The starting design is an antibody Fv against a cupin domain-containing protein from Oscillatoriaceae, and it sits across several target strands and their adjoining loops. All structures and binding effects here are computed, and none has been tested experimentally.

Target: MNKSKINLGLEELKKEWEQKGFKCEIYQTNSVESWSNPGHKTDEFIILIEGEMEIYFQGQTYYPPIGEIFKIPAKVPHKTRYGNSTCLYWIYAFDWQWNEDGVGIEEGKIRSPKVKSGASHICKKVP

Starting design: VH: QVQLQESGPGLVKPSETLSLTCTVSGFSITGYVLHWVRQAPGKGLEWLGVIEFGGNTYYNTPFTSRLTISVDTSKNQFSLKLSSVTAADTAVYYCAREASDYFSHWGQGTLVTVSS VL: EIVLTQSPDFQSVTPKEKVTITCRASQSVKGILHWYQQKPDQSPKLLIKHANELVSGIPSRFSGSGSGTDFTLTINSLEAEDAATYYCQQQYDHIATFGQGTKLEIK

This is the structural model for those sequences.
Amino acid sequence: MNKSKINLGLEELKKEWEQKGFKCEIYQTNSVESWSNPGHKTDEFIILIEGEMEIYFQGQTYYPPIGEIFKIPAKVPHKTRYGNSTCLYWIYAFDWQWNEDGVGIEEGKIRSPKVKSGASHICKKVP
Amino acid sequence: QVQLQESGPGLVKPSETLSLTCTVSGFSITGYVLHWVRQAPGKGLEWLGVIEFGGNTYYNTPFTSRLTISVDTSKNQFSLKLSSVTAADTAVYYCAREASDYFSHWGQGTLVTVSS
Amino acid sequence: EIVLTQSPDFQSVTPKEKVTITCRASQSVKGILHWYQQKPDQSPKLLIKHANELVSGIPSRFSGSGSGTDFTLTINSLEAEDAATYYCQQQYDHIATFGQGTKLEIK
């Protein structure tokens, strides 16, 4: 897989989802990460491209398969975990900031901490 | 500034119920998950349980029949009740704030002694 | 249940020496393993999160490594103030567990 195929797939997803009011971005990790969110106003979608991840909410742990869209429902508290060298499309319509503990907070409540990112890796697969 | 403060009786009689409150400030309790952890004198840290988002509780197995953890978000208070205590329940009790699988902030702890 | 086993239980060390503490998990916790320092009569303090991420304000002589089941906390050039008990912690299975602790004393 080369960079142009991943970017082309992202551009198509952006067109589809932006018409529905969602942002669509690539999220990449360089290390294991864990994040928490007390619930956000809109649905969130994730498409895992490479690596592994867990999503925990409502007492259940989910392991999204590569290439399948996974929905995190609006207003549901959840935790996400990412393996080393994970790459995914992140589709969201909320304006959150994350603090130093990786907790999602509504805009303007607390100073946004740095975002942990594995920006040095490129997605190797496109679904 | 993030603060967690445990409070409650320092002495509890055997067979009675140990009741503690953790009062928090400097953050929204609904944005974090709060846990109780204890430490018997000279011993290691022992996790007791958690009340997660949405009110579900999970307790360490030895405590499932005796432990109740609750939260009152209107008062920023997190509570622990441990029934039928014995001398083995003598410990420093901590409340701890968790997000992303680690405890970023701990209260100072409160010693509870179980003695007649 | 995931059990964390630390080694050693106790170590007497000379200032400026390198100290290595290990934590072994009974099942893989990936890289979701954390280290705490606890001084006498104090609450625990987070040092390292997610195996190798140094917490803001913690001296750079502390570092962490490992993934899966085997993790290491390293203190380069130990200082007298580092005399404490050290704990590893995980909650990969959503149930928190701690290692039994490693007590460091200064000679």

H: and L: mark the binder's heavy and light chains, and unprefixed residues belong to the target. Numbering is sequential along each chain.

CDR-H3 supplies most of the charge pairing: H:Glu98 with Lys79, H:Asp101 with Lys79 and Arg81, and H:Arg97 with the target's Asp101. H:Tyr32 rests on the loop carrying Asn99, Asp101 and Val103, while H:Glu52 and L:His94 both lie against Tyr56. The light chain also covers Val32 and Arg81. This design is our first reference, the running best against which each trial is judged.

Trial 1 mutates H:Phe53 to Ser, H:Arg97 to Val and H:Asp101 to His, and predicted affinity falls sharply. The original side chains pack against Pro77, hydrogen-bond to Ser34 and form salt bridges with Asp101, Lys79 and Arg81. The variant cannot be placed reliably. Losing so much charge pairing is a plausible cause, though no single mutation can be blamed.

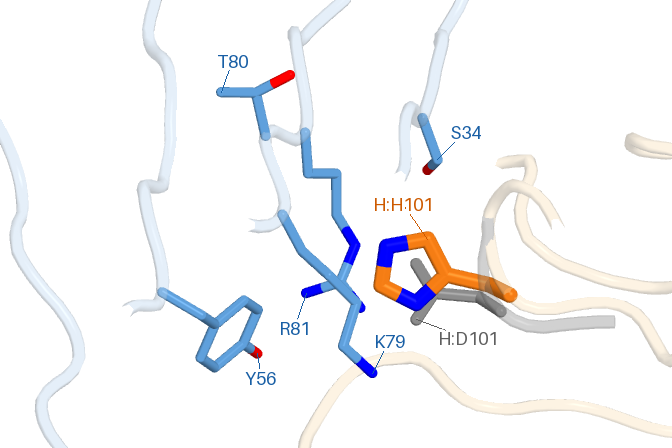
H:Asp101 to His near Ser34, Lys79 and Arg81, with the old side chain gray, the new one orange and target residues blue. Here and below, any dashes link polar atoms that lie close in one sampled model; a bond that most other predictions lack is treated as absent in the text.

In trial 2, the binder with H:Tyr32 to Phe is a stronger predicted hit than the reference. Removing the hydroxyl gives up hydrogen bonds to Asn99 and Asp101, but the ring stays on Val103. Asp101 changes partners, losing H:Arg97 and H:Ser100 while gaining H:Ala99 and a salt bridge to L:Lys49. That rearrangement may account for the gain, and the mutation is carried forward.

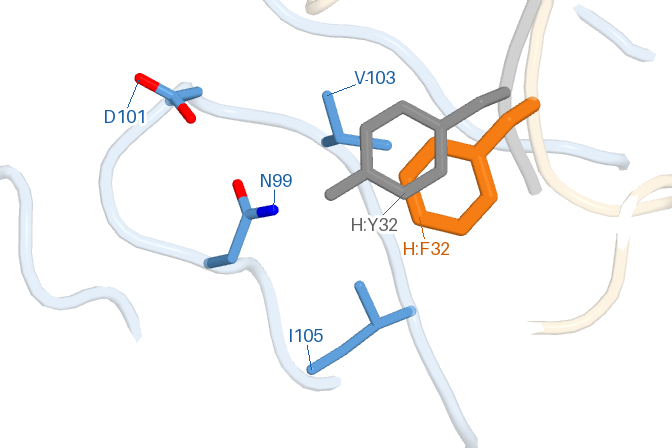
H:Tyr32 to Phe beside Asn99, Asp101, Val103 and Ile105.

Swapping L:Gln91 to Tyr in trial 3 is expected to leave a much weaker binder. This CDR-L3 residue bonds to Arg81 through its backbone, which tyrosine could also do. With no dependable model of the variant complex, the contacts leave the drop unexplained.

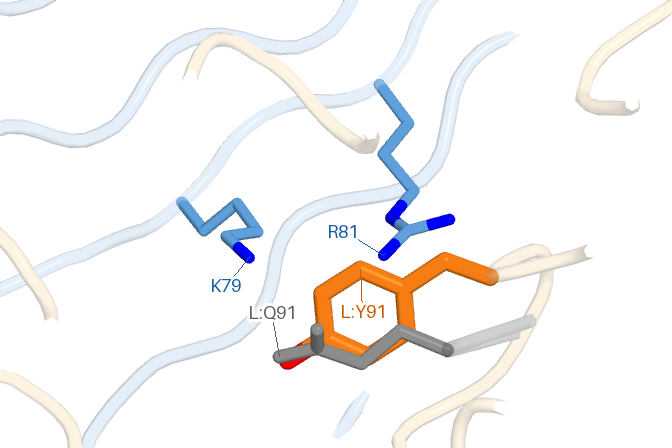
L:Gln91 to Tyr near Lys79 and Arg81.

In trial 4, the H:Gly55 to Ile substitution reduces predicted affinity. The CDR-H2 glycine has no consistent target contact, and isoleucine only grazes Pro77. Nearby, H:Phe53 gains Ser36 and Asn37, but H:Glu52 loses its hold on Tyr56. A branched side chain may distort a loop that relies on glycine's flexibility.

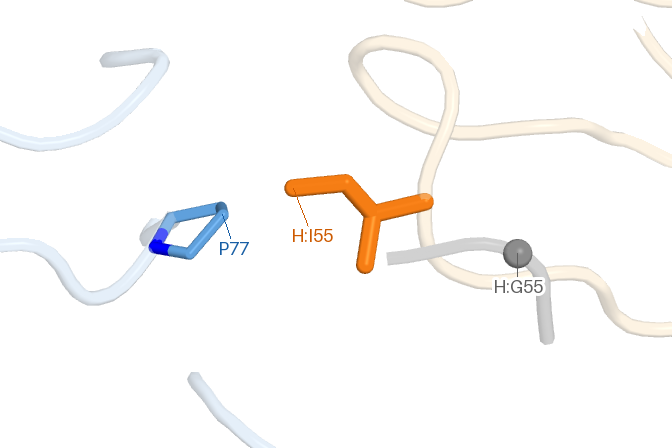
H:Gly55 to Ile beside Pro77.

Trial 5 combines H:Tyr102 to Arg, H:Ser104 to Lys and L:Ser56 to His, giving a far weaker predicted hit. H:Lys104 forms a salt bridge with Asp101, while H:Arg102 trades the tyrosine's packing and side-chain bond there for a bond to the target backbone. Neither residue at L:56 engages the target. The pose shifts, L:Lys49 loses Asp101, and packing on Val103 and Tyr56 suffers, so the new charge pair apparently buys too little.

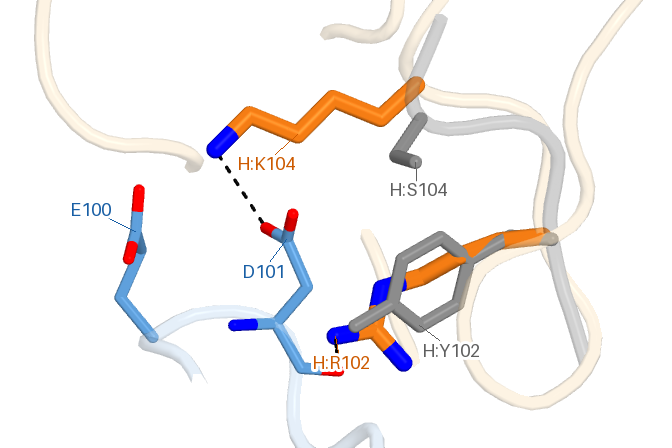
H:Tyr102 to Arg and H:Ser104 to Lys near Glu100 and Asp101.

Changing H:Phe32 to Asn in trial 6 is predicted to weaken binding greatly. Phenylalanine packs against Val103, and the variant has no well-defined pose. A small polar amide is probably a poor match for this hydrophobic patch.

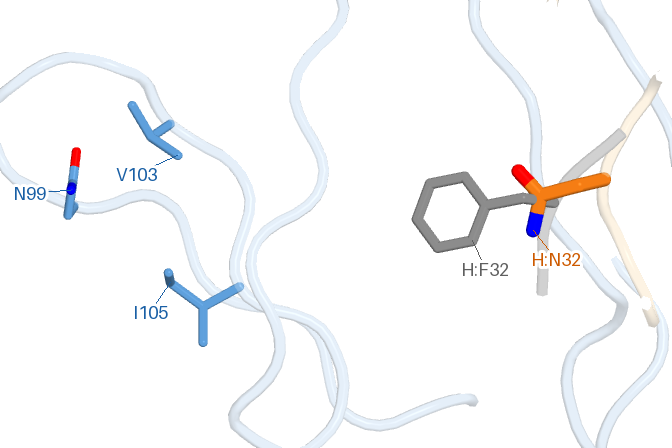
H:Phe32 to Asn with Asn99, Val103 and Ile105.

In trial 7, H:Gly31 to Ser, L:Gly31 to Gln and L:Tyr92 to Phe together enhance predicted affinity. Both glycines merely brush the target, whereas H:Ser31 hydrogen-bonds to the Ile105 backbone and L:Gln31 lies against Val32. L:Phe92 keeps the backbone bond to Arg81. The added contacts plausibly help, although the trial does not separate the mutations. All three enter the reference.

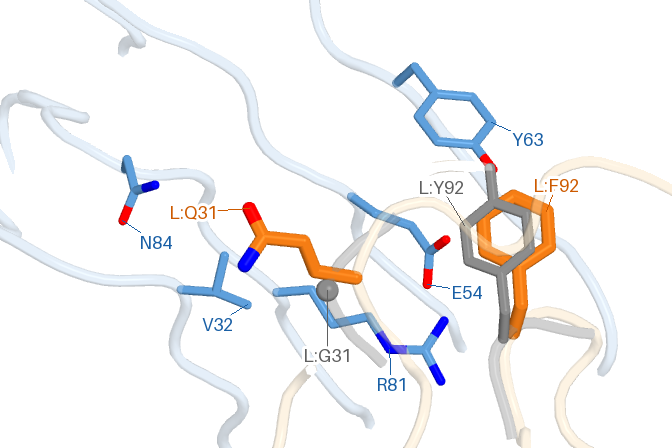
L:Tyr92 to Phe and L:Gly31 to Gln among Val32, Glu54, Arg81 and Asn84.

The binder with H:Ser104 to Thr, trial 8, is computed to be comparable to the reference. With its extra methyl, threonine packs against Asp101, which serine only skims, and H:Arg97 regains its salt bridge. However, H:Tyr102 loses contacts with Asp101, and H:Ser31 releases Ile105. The changes seem to cancel, and serine stays.

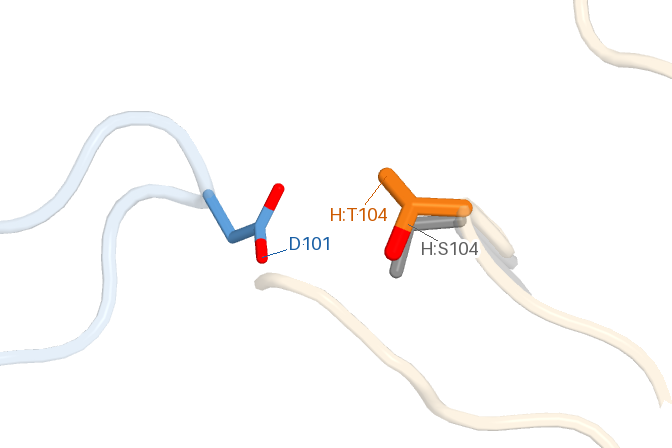
H:Ser104 to Thr beside Asp101.

Trial 9 swaps H:Ser31 to Ile, L:His50 to Leu and L:His94 to Ile, leaving a far weaker binder by prediction. The outgoing residues hydrogen-bond to the Ile105 backbone, Ser34 and Glu54, respectively. Aliphatic side chains cannot make such bonds, a reasonable explanation, though there is no trustworthy pose to check it against.

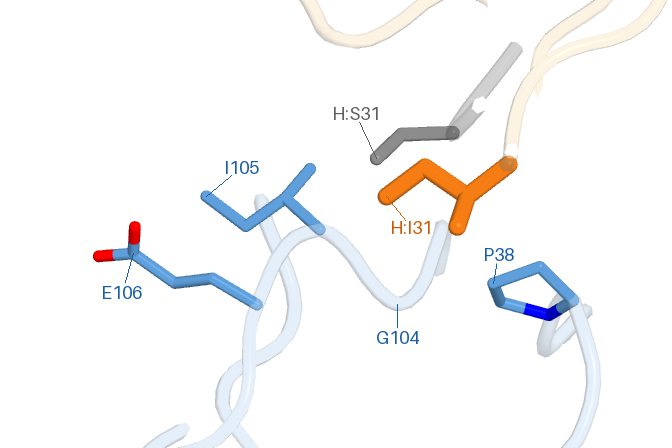
H:Ser31 to Ile, overlaid on the earlier design's pose, near Pro38, Gly104 and Ile105.

In trial 10, H:Phe32 to Tyr, L:Glu53 to Arg and L:Gln91 to Tyr raise modelled affinity. L:Glu53 hardly reaches Val32, whereas the arginine hydrogen-bonds to Ser31 and the Val32 backbone and pairs with Glu33. H:Tyr32 recovers Asn99 while keeping the packing on Val103 and Ile105, and L:Tyr91 retains the backbone bond to Arg81. Each tyrosine ranks below its alternative in an earlier single comparison, so the arginine is the likeliest contributor, but it is never tested alone and the background has changed. All three are carried forward.

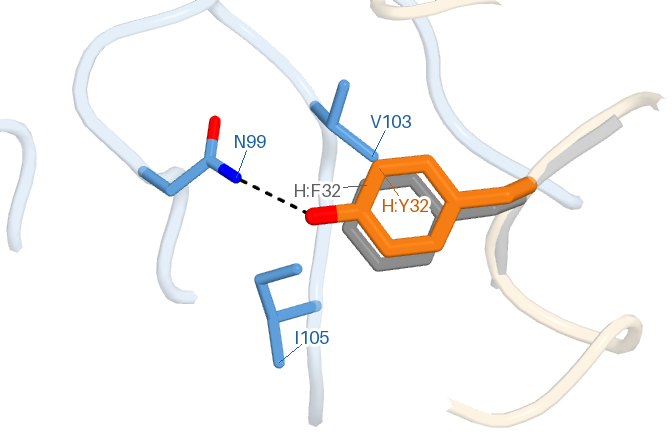
H:Phe32 to Tyr beside Asn99, Val103 and Ile105.

With H:Ser104 to Asp, the trial 11 binder is a much weaker predicted hit. The mutation puts a carboxylate where serine borders Asp101, and repulsion may be what moves the Fv. In the shifted pose, H:Asp104 just brushes Glu107, H:Tyr32 leaves Asn99 and Val103, and H:Ser31 loses Ile105.

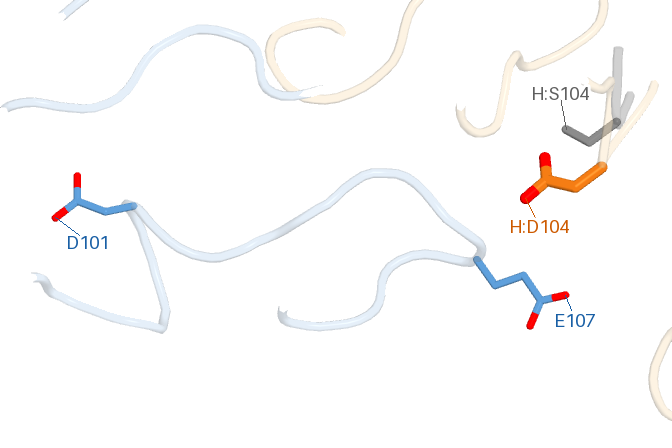
H:Ser104 to Asp with Asp101 and Glu107.

Swapping H:Thr30 to Glu, H:Ser31 to Asp and H:Tyr102 to Ile in trial 12 is expected to weaken binding severely. H:Glu30 remains at the fringe near Pro38, H:Asp31 lacks serine's bond to Ile105, and H:Ile102 keeps none of the tyrosine's grip on Asp101. New contacts between H:Tyr32 and Asp101 apparently fail to compensate.

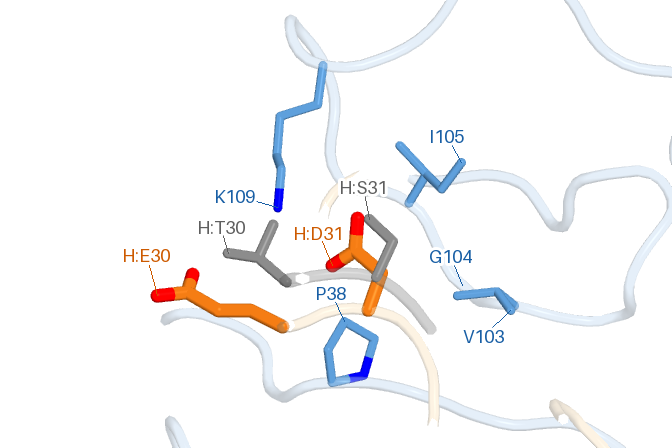
H:Ser31 to Asp and H:Thr30 to Glu near Pro38, Val103 and Ile105.

In trial 13, H:Ala99 to Phe, L:Arg53 to Phe and L:Tyr91 to Phe greatly reduce computed affinity. The arginine's network with Ser31, Val32 and Glu33 disappears, as does the backbone bond from L:91 to Arg81. The Fv shifts, with H:Phe99 lying on Trp35 and Pro113 instead of Asp101. Both the lost polar contacts and the added CDR-H3 bulk could contribute.

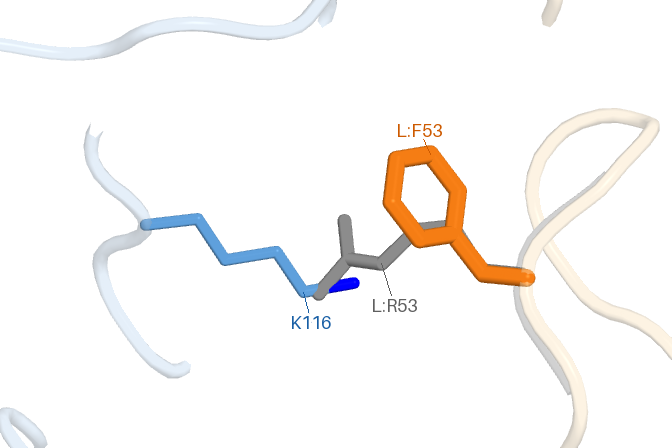
L:Arg53 to Phe near Lys116, with the old binder overlaid on the new pose.

Trial 14, with H:Tyr32 to Trp, H:Glu52 to Tyr and L:His94 to Ile, gives a far weaker predicted hit. It replaces both residues that pack against Tyr56 and enlarges the ring over Val103 and Ile105. No convincing pose emerges, so crowding and lost hydrogen bonds remain conjecture.

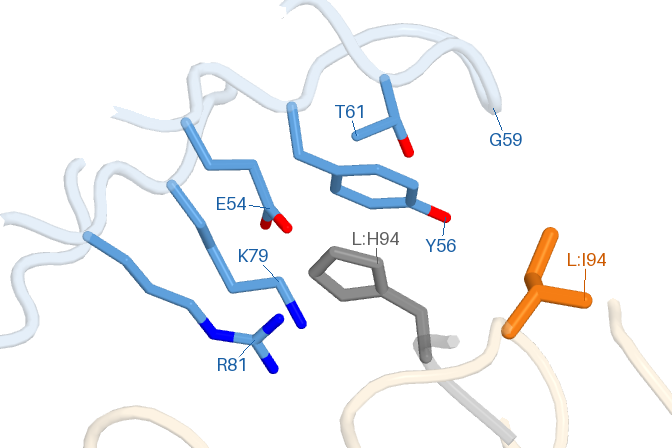
L:His94 to Ile, overlaid on the earlier design's pose, near Glu54, Tyr56 and Thr61.

The best design overall comes from trial 10, with a confidently modelled interface and far better predicted binding than the start. Its net mutations are H:Gly31 to Ser, L:Gly31 to Gln, L:Glu53 to Arg, L:Gln91 to Tyr and L:Tyr92 to Phe.

Final design: VH: QVQLQESGPGLVKPSETLSLTCTVSGFSITSYVLHWVRQAPGKGLEWLGVIEFGGNTYYNTPFTSRLTISVDTSKNQFSLKLSSVTAADTAVYYCAREASDYFSHWGQGTLVTVSS VL: EIVLTQSPDFQSVTPKEKVTITCRASQSVKQILHWYQQKPDQSPKLLIKHANRLVSGIPSRFSGSGSGTDFTLTINSLEAEDAATYYCQQYFDHIATFGQGTKLEIK

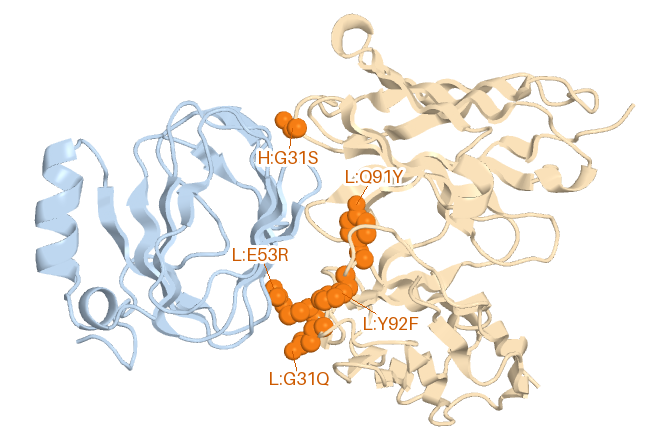
The whole final complex, with the target pale blue, the binder pale orange and side chains that differ from the start as orange spheres.

For this target, the predictions favor charges matched patch by patch: acids at H:98 and H:101 for Lys79 and Arg81, and bases at L:30, L:49 and L:53 for Glu52, Asp101 and Glu33. The loop from Asn99 to Ile105 suits Phe or Tyr at H:32, a small hydrogen-bonding residue at H:31 and tyrosine at H:102. H:Glu52 and L:His94 hold Tyr56, and L:Gln31 covers Val32. L:91 and L:92 reach Arg81 through their backbones, although the side chain at L:91 can still matter.

The predictions disfavor a small polar residue at H:32, a bulky branched one at H:55 and an acid at H:104. Combinations that strip out established salt bridges or hydrogen bonds also fare poorly, even when they offer more hydrophobic surface in exchange.